# Side-chain preferences at a minibinder interface with a GIY-YIG domain-containing protein

The starting design is a 73-residue helical minibinder that rests its second and third helices against the target, a GIY-YIG domain-containing protein from the Patescibacteria group, or possibly one domain of it.

Target sequence: MCRDHWFVYMLRCADGSLYTDVTDDVEGAIHDHNNGGGTAYTRTRQPVFLTYSEEYMNRRDAQRRAASIRRLKRAEKERLLVVANLSALEGPATA

Starting design: QSLRELVDAALRRFADSPLAEKIERLFRRQLRYFERPLREGGEASPRSRALLRAYAAEIARNAAVLEELLRAQ

In silico complex, binder last:
């Protein structure tokens, strides 16, 4: 109820490129991207699939993170998603 | 070709790697992103086959990145 969940997420597009955005509903966003409801960028690069996401307590922090990721070079984005996915498997300190 | 067969094939490519365990953990994390779309779309459909090919490519891409990261240390 009082918990707000925002996600920075990364999609792998059909042309191999990476797309980064923010949402409070990752499954809904992916559905929209694959059904004509995405951006100009993703509409021409369907199908897309989720390759990474990370959670934030508020939209502003998620937006700052997404902007930081968007400025990275392609190789840096590729390294980030690998490292972040491995870290997510090991999990935060909570259960 | 099933998702399990694709994962097994990809893992065999890296079975002798000192990174085999990390590669497998990475695959298991990323597999969760594909399970629901594949289940909903049916494994035989053209959409599901495209997703399976994309997942296989993603596995290979991420494994190569991981190997490069550890080589660069």

The binder's Leu26, Asn62, Val65 and Leu66 gather around Val82 on a helical face of the target. On the neighbouring strands, binder Tyr33 lies against target Leu50, Thr51 and Tyr52, while binder Glu58 pairs with target Arg12 and touches Phe49.

All structures and binding changes described here come from computational prediction, not measurement. Each design is compared with its parent, the best design up to that point.

## The second helix of the binder

The design carrying L26D/R36Y is far less likely to bind, by the model. In the parent, Leu26 lies against the target's Val82, Asn85 and Leu86, and Arg36 forms a salt bridge with target Glu27. The variant cannot be placed reliably. Burying a carboxylate on a largely nonpolar patch is a plausible cause, although the loss of the arginine may also contribute.

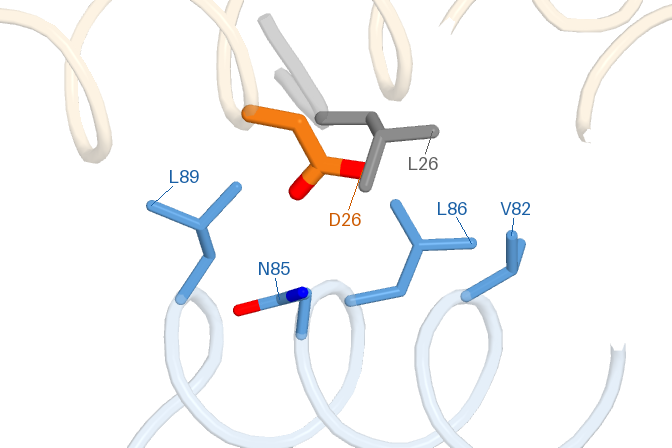
L26D, laid onto the parent's pose beside target Val82, Asn85, Leu86 and Leu89, with the old side chain in gray, the new in orange and target residues in blue. In every panel, a dashed line is a polar contact in that particular model; the discussion ignores those that don't recur across predictions.

K22T underperforms in silico. Lys22, on the second helix, only grazes the target's Leu86, whereas the shorter threonine rests on Leu89. The binder shifts, and its Phe34 loses target Phe49, so the cost may lie in how the whole binder sits.

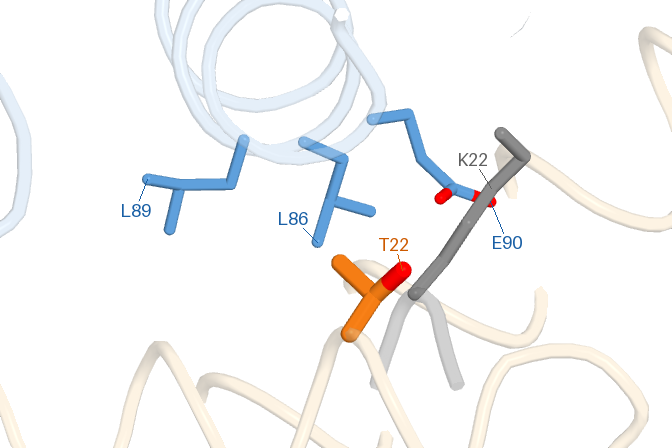
K22T near target Leu86, Leu89 and Glu90, with the old binder laid onto the new pose.

With Y33R, the binder is predicted to bind more tightly, and this design becomes the parent. The tyrosine covers target Leu50, Thr51 and Tyr52, yet the arginine makes no lasting contact here. Removing the ring may let the binder settle differently, but the contacts do not explain the gain.

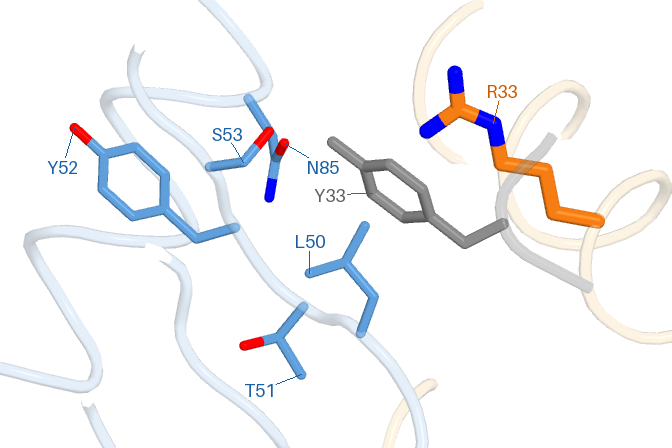
Y33R beside target Leu50, Thr51, Tyr52, Ser53 and Asn85.

K22A/R47Y is predicted to bind much more weakly. In the new parent, Lys22 lies along the target's Leu86 and Leu89 and forms a salt bridge with Glu90, while Arg47, on the third helix, hydrogen-bonds to target Asn34. Alanine hardly reaches the target, tyrosine rests on target Pro47 without those hydrogen bonds, and the pose moves. Either lost polar anchor could account for the decline.

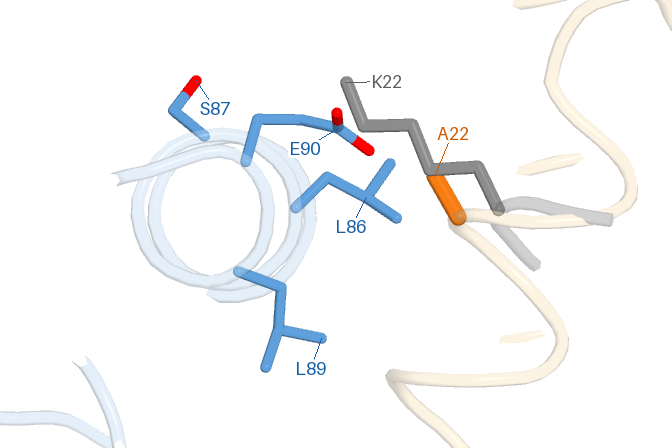
K22A beside target Leu86, Ser87, Leu89 and Glu90.

## The target's helical face and adjoining strands

The pair I23L/N62Y underperforms by a wide margin in silico. Binder position 23 only brushes target Leu86 with either side chain. On the third helix, Asn62 touches target Val82, and tyrosine adds Leu81 and a hydrogen bond to Asn85. However, binder Tyr55 loses target Phe49 and binder Leu69 loses target Arg79. The bulky ring may disturb the surrounding fit, though its effect is not isolated.

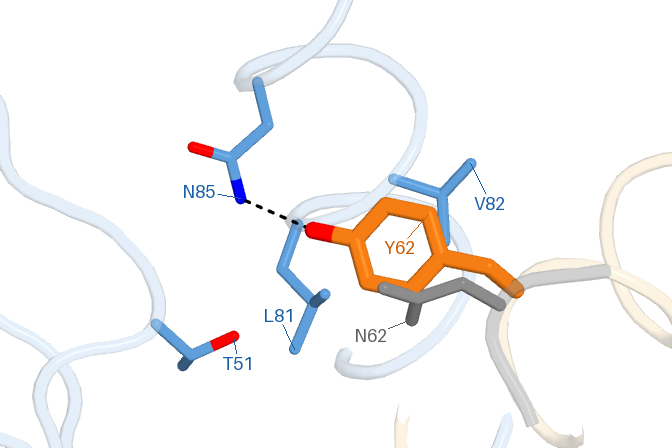
N62Y among target Thr51, Leu81, Val82 and Asn85.

P37Q/E58H outperforms the parent in silico, and both replacements are carried forward. Gln37 just reaches the target's Phe49, where proline makes no stable contact. On the third helix, histidine exchanges the salt bridge of Glu58 with target Arg12 for a hydrogen bond, and lies against Thr51 as well as Phe49. A polar ring may suit this mixed surface, while removing proline may favor the helix. The two contributions cannot be separated.

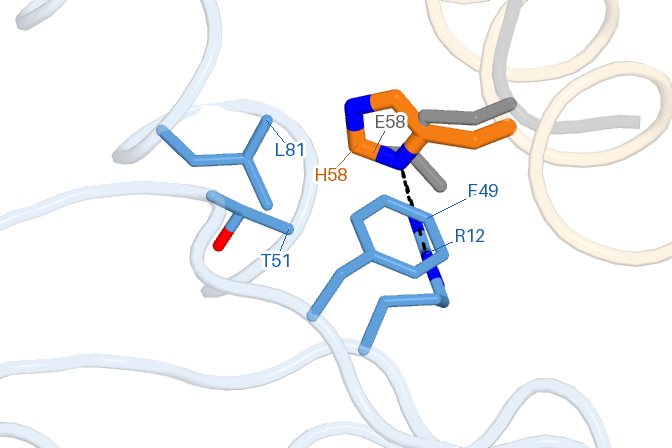
E58H against target Arg12, Phe49, Thr51 and Leu81.

By the model, L26I/Y55L makes binding far less likely. Ile26 touches the same target residues as the parent's leucine, Asn85, Leu86 and Leu89, and Leu55 keeps the tyrosine's contact with target Phe49. Nearby, binder Lys22 loses its packing against target Leu86 and Glu90. Branching close to the backbone at position 26, or the missing ring at 55, may worsen the fit despite unchanged partners.

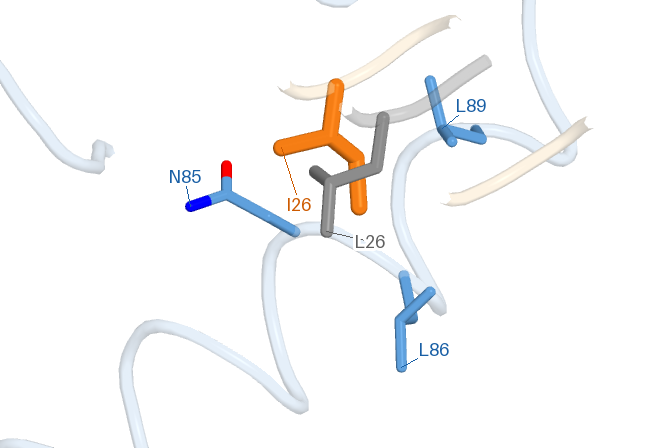
L26I beside target Asn85, Leu86 and Leu89.

Predicted binding weakens with L19H/H58E. Binder position 19, in a loop, has no stable target contact before or after. Glutamate at 58 restores the salt bridge with the target's Arg12 but gives up Thr51. This supports a preference for histidine, although the loop replacement could act indirectly.

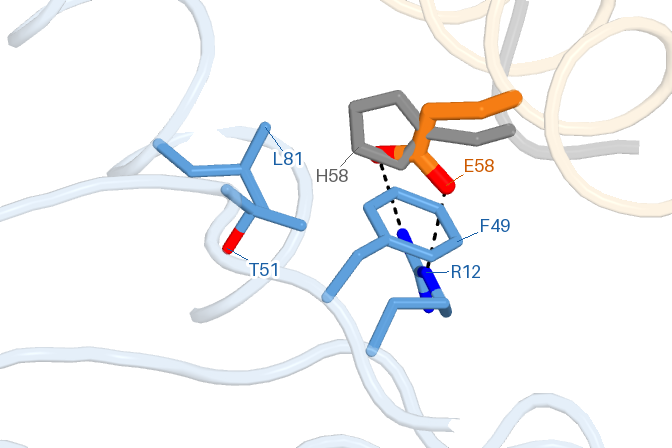
H58E near target Arg12, Phe49, Thr51 and Leu81.

N62L is less likely to bind, by the model. Leucine contacts the target's Leu81 in place of Val82, and farther away binder Arg47 loses a hydrogen bond to target Asn34 and its contact with Pro47. A more hydrophobic side chain brings no benefit, perhaps because it alters how the third helix lies.

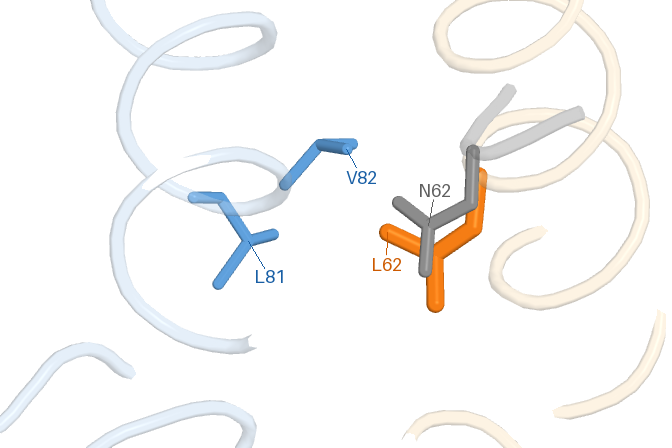
N62L beside target Leu81 and Val82.

The K22H/I23M design underperforms heavily in silico. Lys22 hydrogen-bonds to the backbone of target Leu86 and pairs with Glu90, while the shorter, mostly neutral histidine retains only the contact with Leu89. Met23, like isoleucine, scarcely meets target Leu86. The lysine's loss is the likelier cause, though not an isolated one.

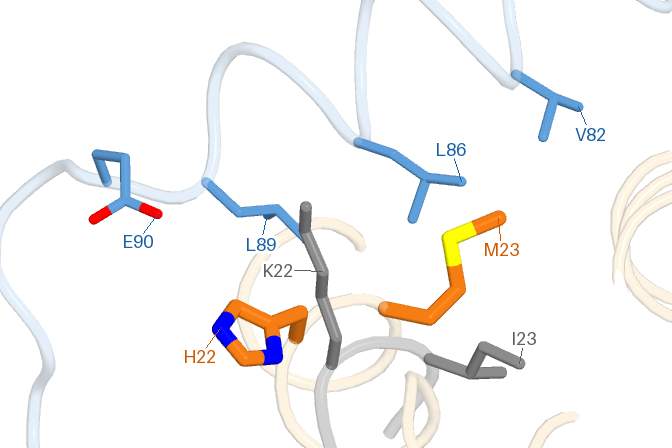
K22H/I23M near target Val82, Leu86, Leu89 and Glu90.

H58K is predicted to bind much more weakly. The parent's histidine hydrogen-bonds to the target's Arg12 and covers Phe49 and Thr51, whereas the lysine variant has no dependable placement. Repulsion is a reasonable inference, since the new positive charge would sit by target Arg12, which already has binder Arg61 nearby.

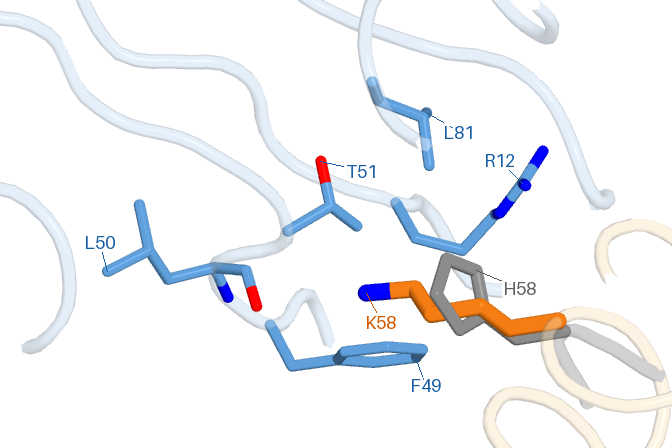
H58K, laid onto the parent's pose, with target Arg12, Phe49, Leu50, Thr51 and Leu81.

L26F is more likely to bind, by the model, and becomes the parent. Leucine touches the target's Asn85, Leu86 and Leu89; phenylalanine keeps Asn85 and Leu86 but exchanges Leu89 for Val82. The broad ring probably fills this nonpolar patch more completely.

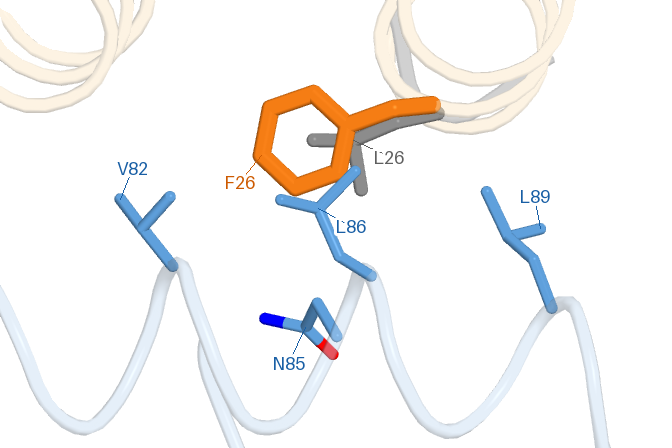
L26F against target Val82, Asn85, Leu86 and Leu89.

## The centre and rim of the interface

G41I/N62V underperforms this parent in silico. Binder position 41 has no lasting target contact in either form, and Val62 touches target Val82 as asparagine does. Binder Lys22 loses its hydrogen bond to the backbone of target Leu86, and binder Arg47 loses one to target Asn34, suggesting a small rearrangement that either replacement might cause.

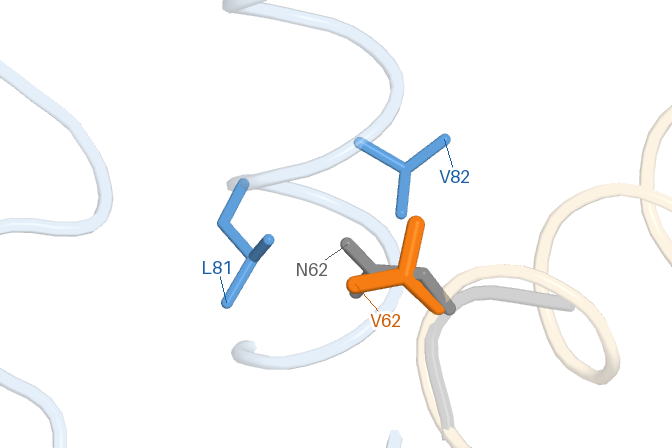
N62V, from the G41I/N62V design, beside target Leu81 and Val82.

For K22L/R29P, the model makes binding far less likely. Leucine cannot supply the lysine's salt bridge to target Glu90 or its hydrogen bond to Leu86. Arg29 only skims target Leu89, but a proline there is liable to distort the second helix. No reliable pose emerges, and both replacements may be responsible.

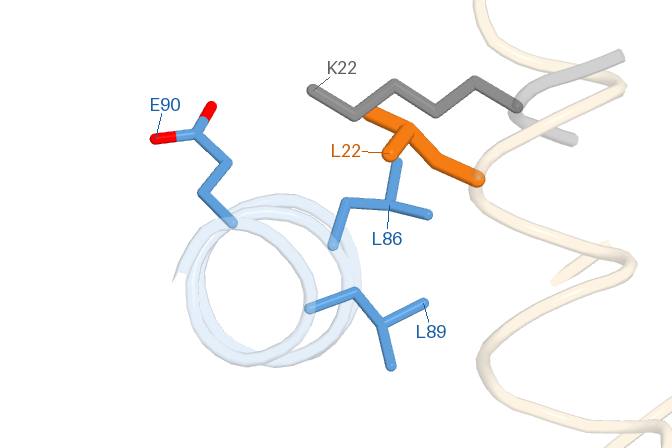
K22L near target Leu86, Leu89 and Glu90.

N62V alone is predicted to bind more weakly. The contact with target Val82 persists, but binder Lys22 again loses its hydrogen bond to the backbone of target Leu86. Valine is therefore unfavorable even without G41I. Together with the leucine and tyrosine designs, this suggests that position 62 suits a compact, polar side chain.

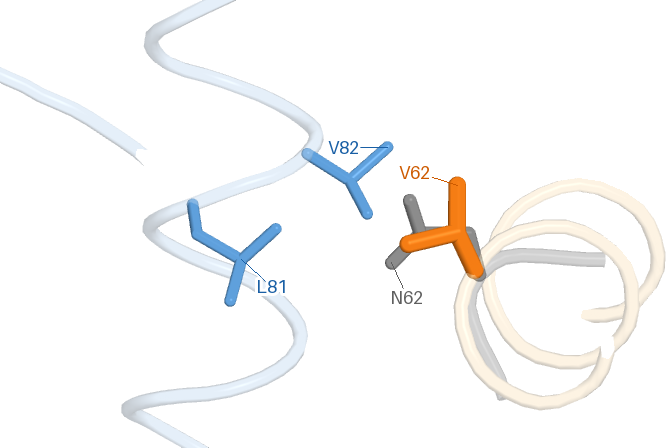
N62V as a single replacement, beside target Leu81 and Val82.

A50E/Y55M performs about as well as the parent in silico and is not carried forward. On the third helix, Glu50 keeps the alanine's contact with target Pro47, and Met55 keeps the tyrosine's with target Phe49. In this pairing, at least, position 55 does not need a ring.

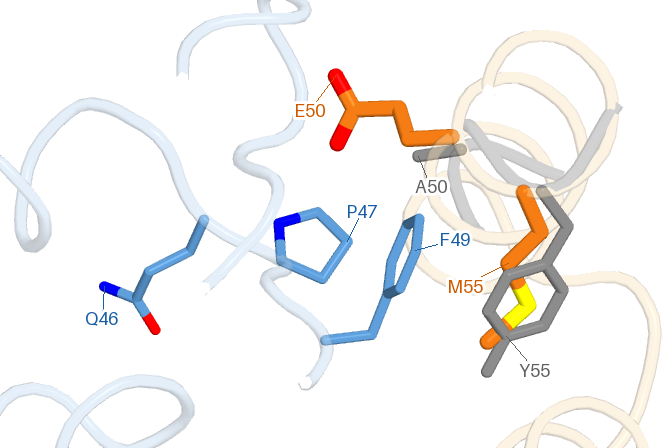
A50E/Y55M beside target Gln46, Pro47 and Phe49.

## What the target asks of a binder

The best design carries L26F/Y33R/P37Q/E58H and is predicted to bind much more tightly than the starting design, with a confidently modelled interface.

Final design: QSLRELVDAALRRFADSPLAEKIERFFRRQLRRFERQLREGGEASPRSRALLRAYAAHIARNAAVLEELLRAQ

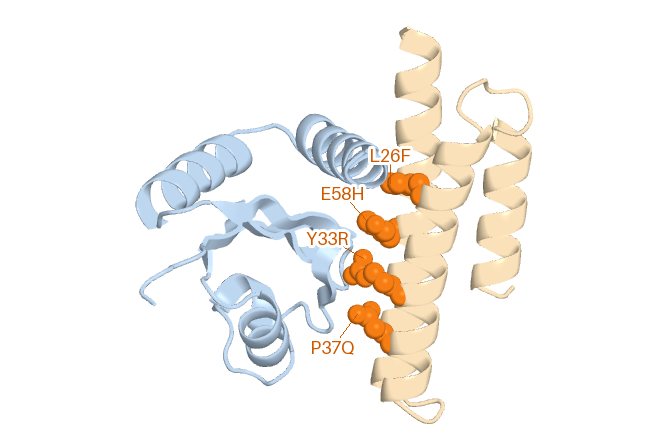
The final complex, with the target in pale blue, the binder in pale orange and the side chains that differ from the start as orange spheres.

On the target's helical face, the predictions favor phenylalanine at binder position 26 over Val82, Asn85 and Leu86, with a compact asparagine at 62. Binder Val65, Leu66 and Leu69 complete this surface, though they are not varied. At the edges, the predictions favor long, positive side chains: binder Lys22 for target Leu86 and Glu90, and, on less direct evidence, binder Arg47 for target Asn34.

On the strands, they favor histidine at binder position 58, against target Arg12, Phe49 and Thr51, accompanied by Gln37. Arginine is preferred to tyrosine at 33, and in the final model it hydrogen-bonds to the backbone of target Leu50. Target Phe49 is covered by binder Phe34 and Tyr55, where methionine appears tolerable.

The predictions argue against lysine at 58, hydrophobic replacements at 62 and the loss of Lys22. Aspartate or isoleucine at 26 and proline at 29 are also suspect, although each appears only alongside another replacement.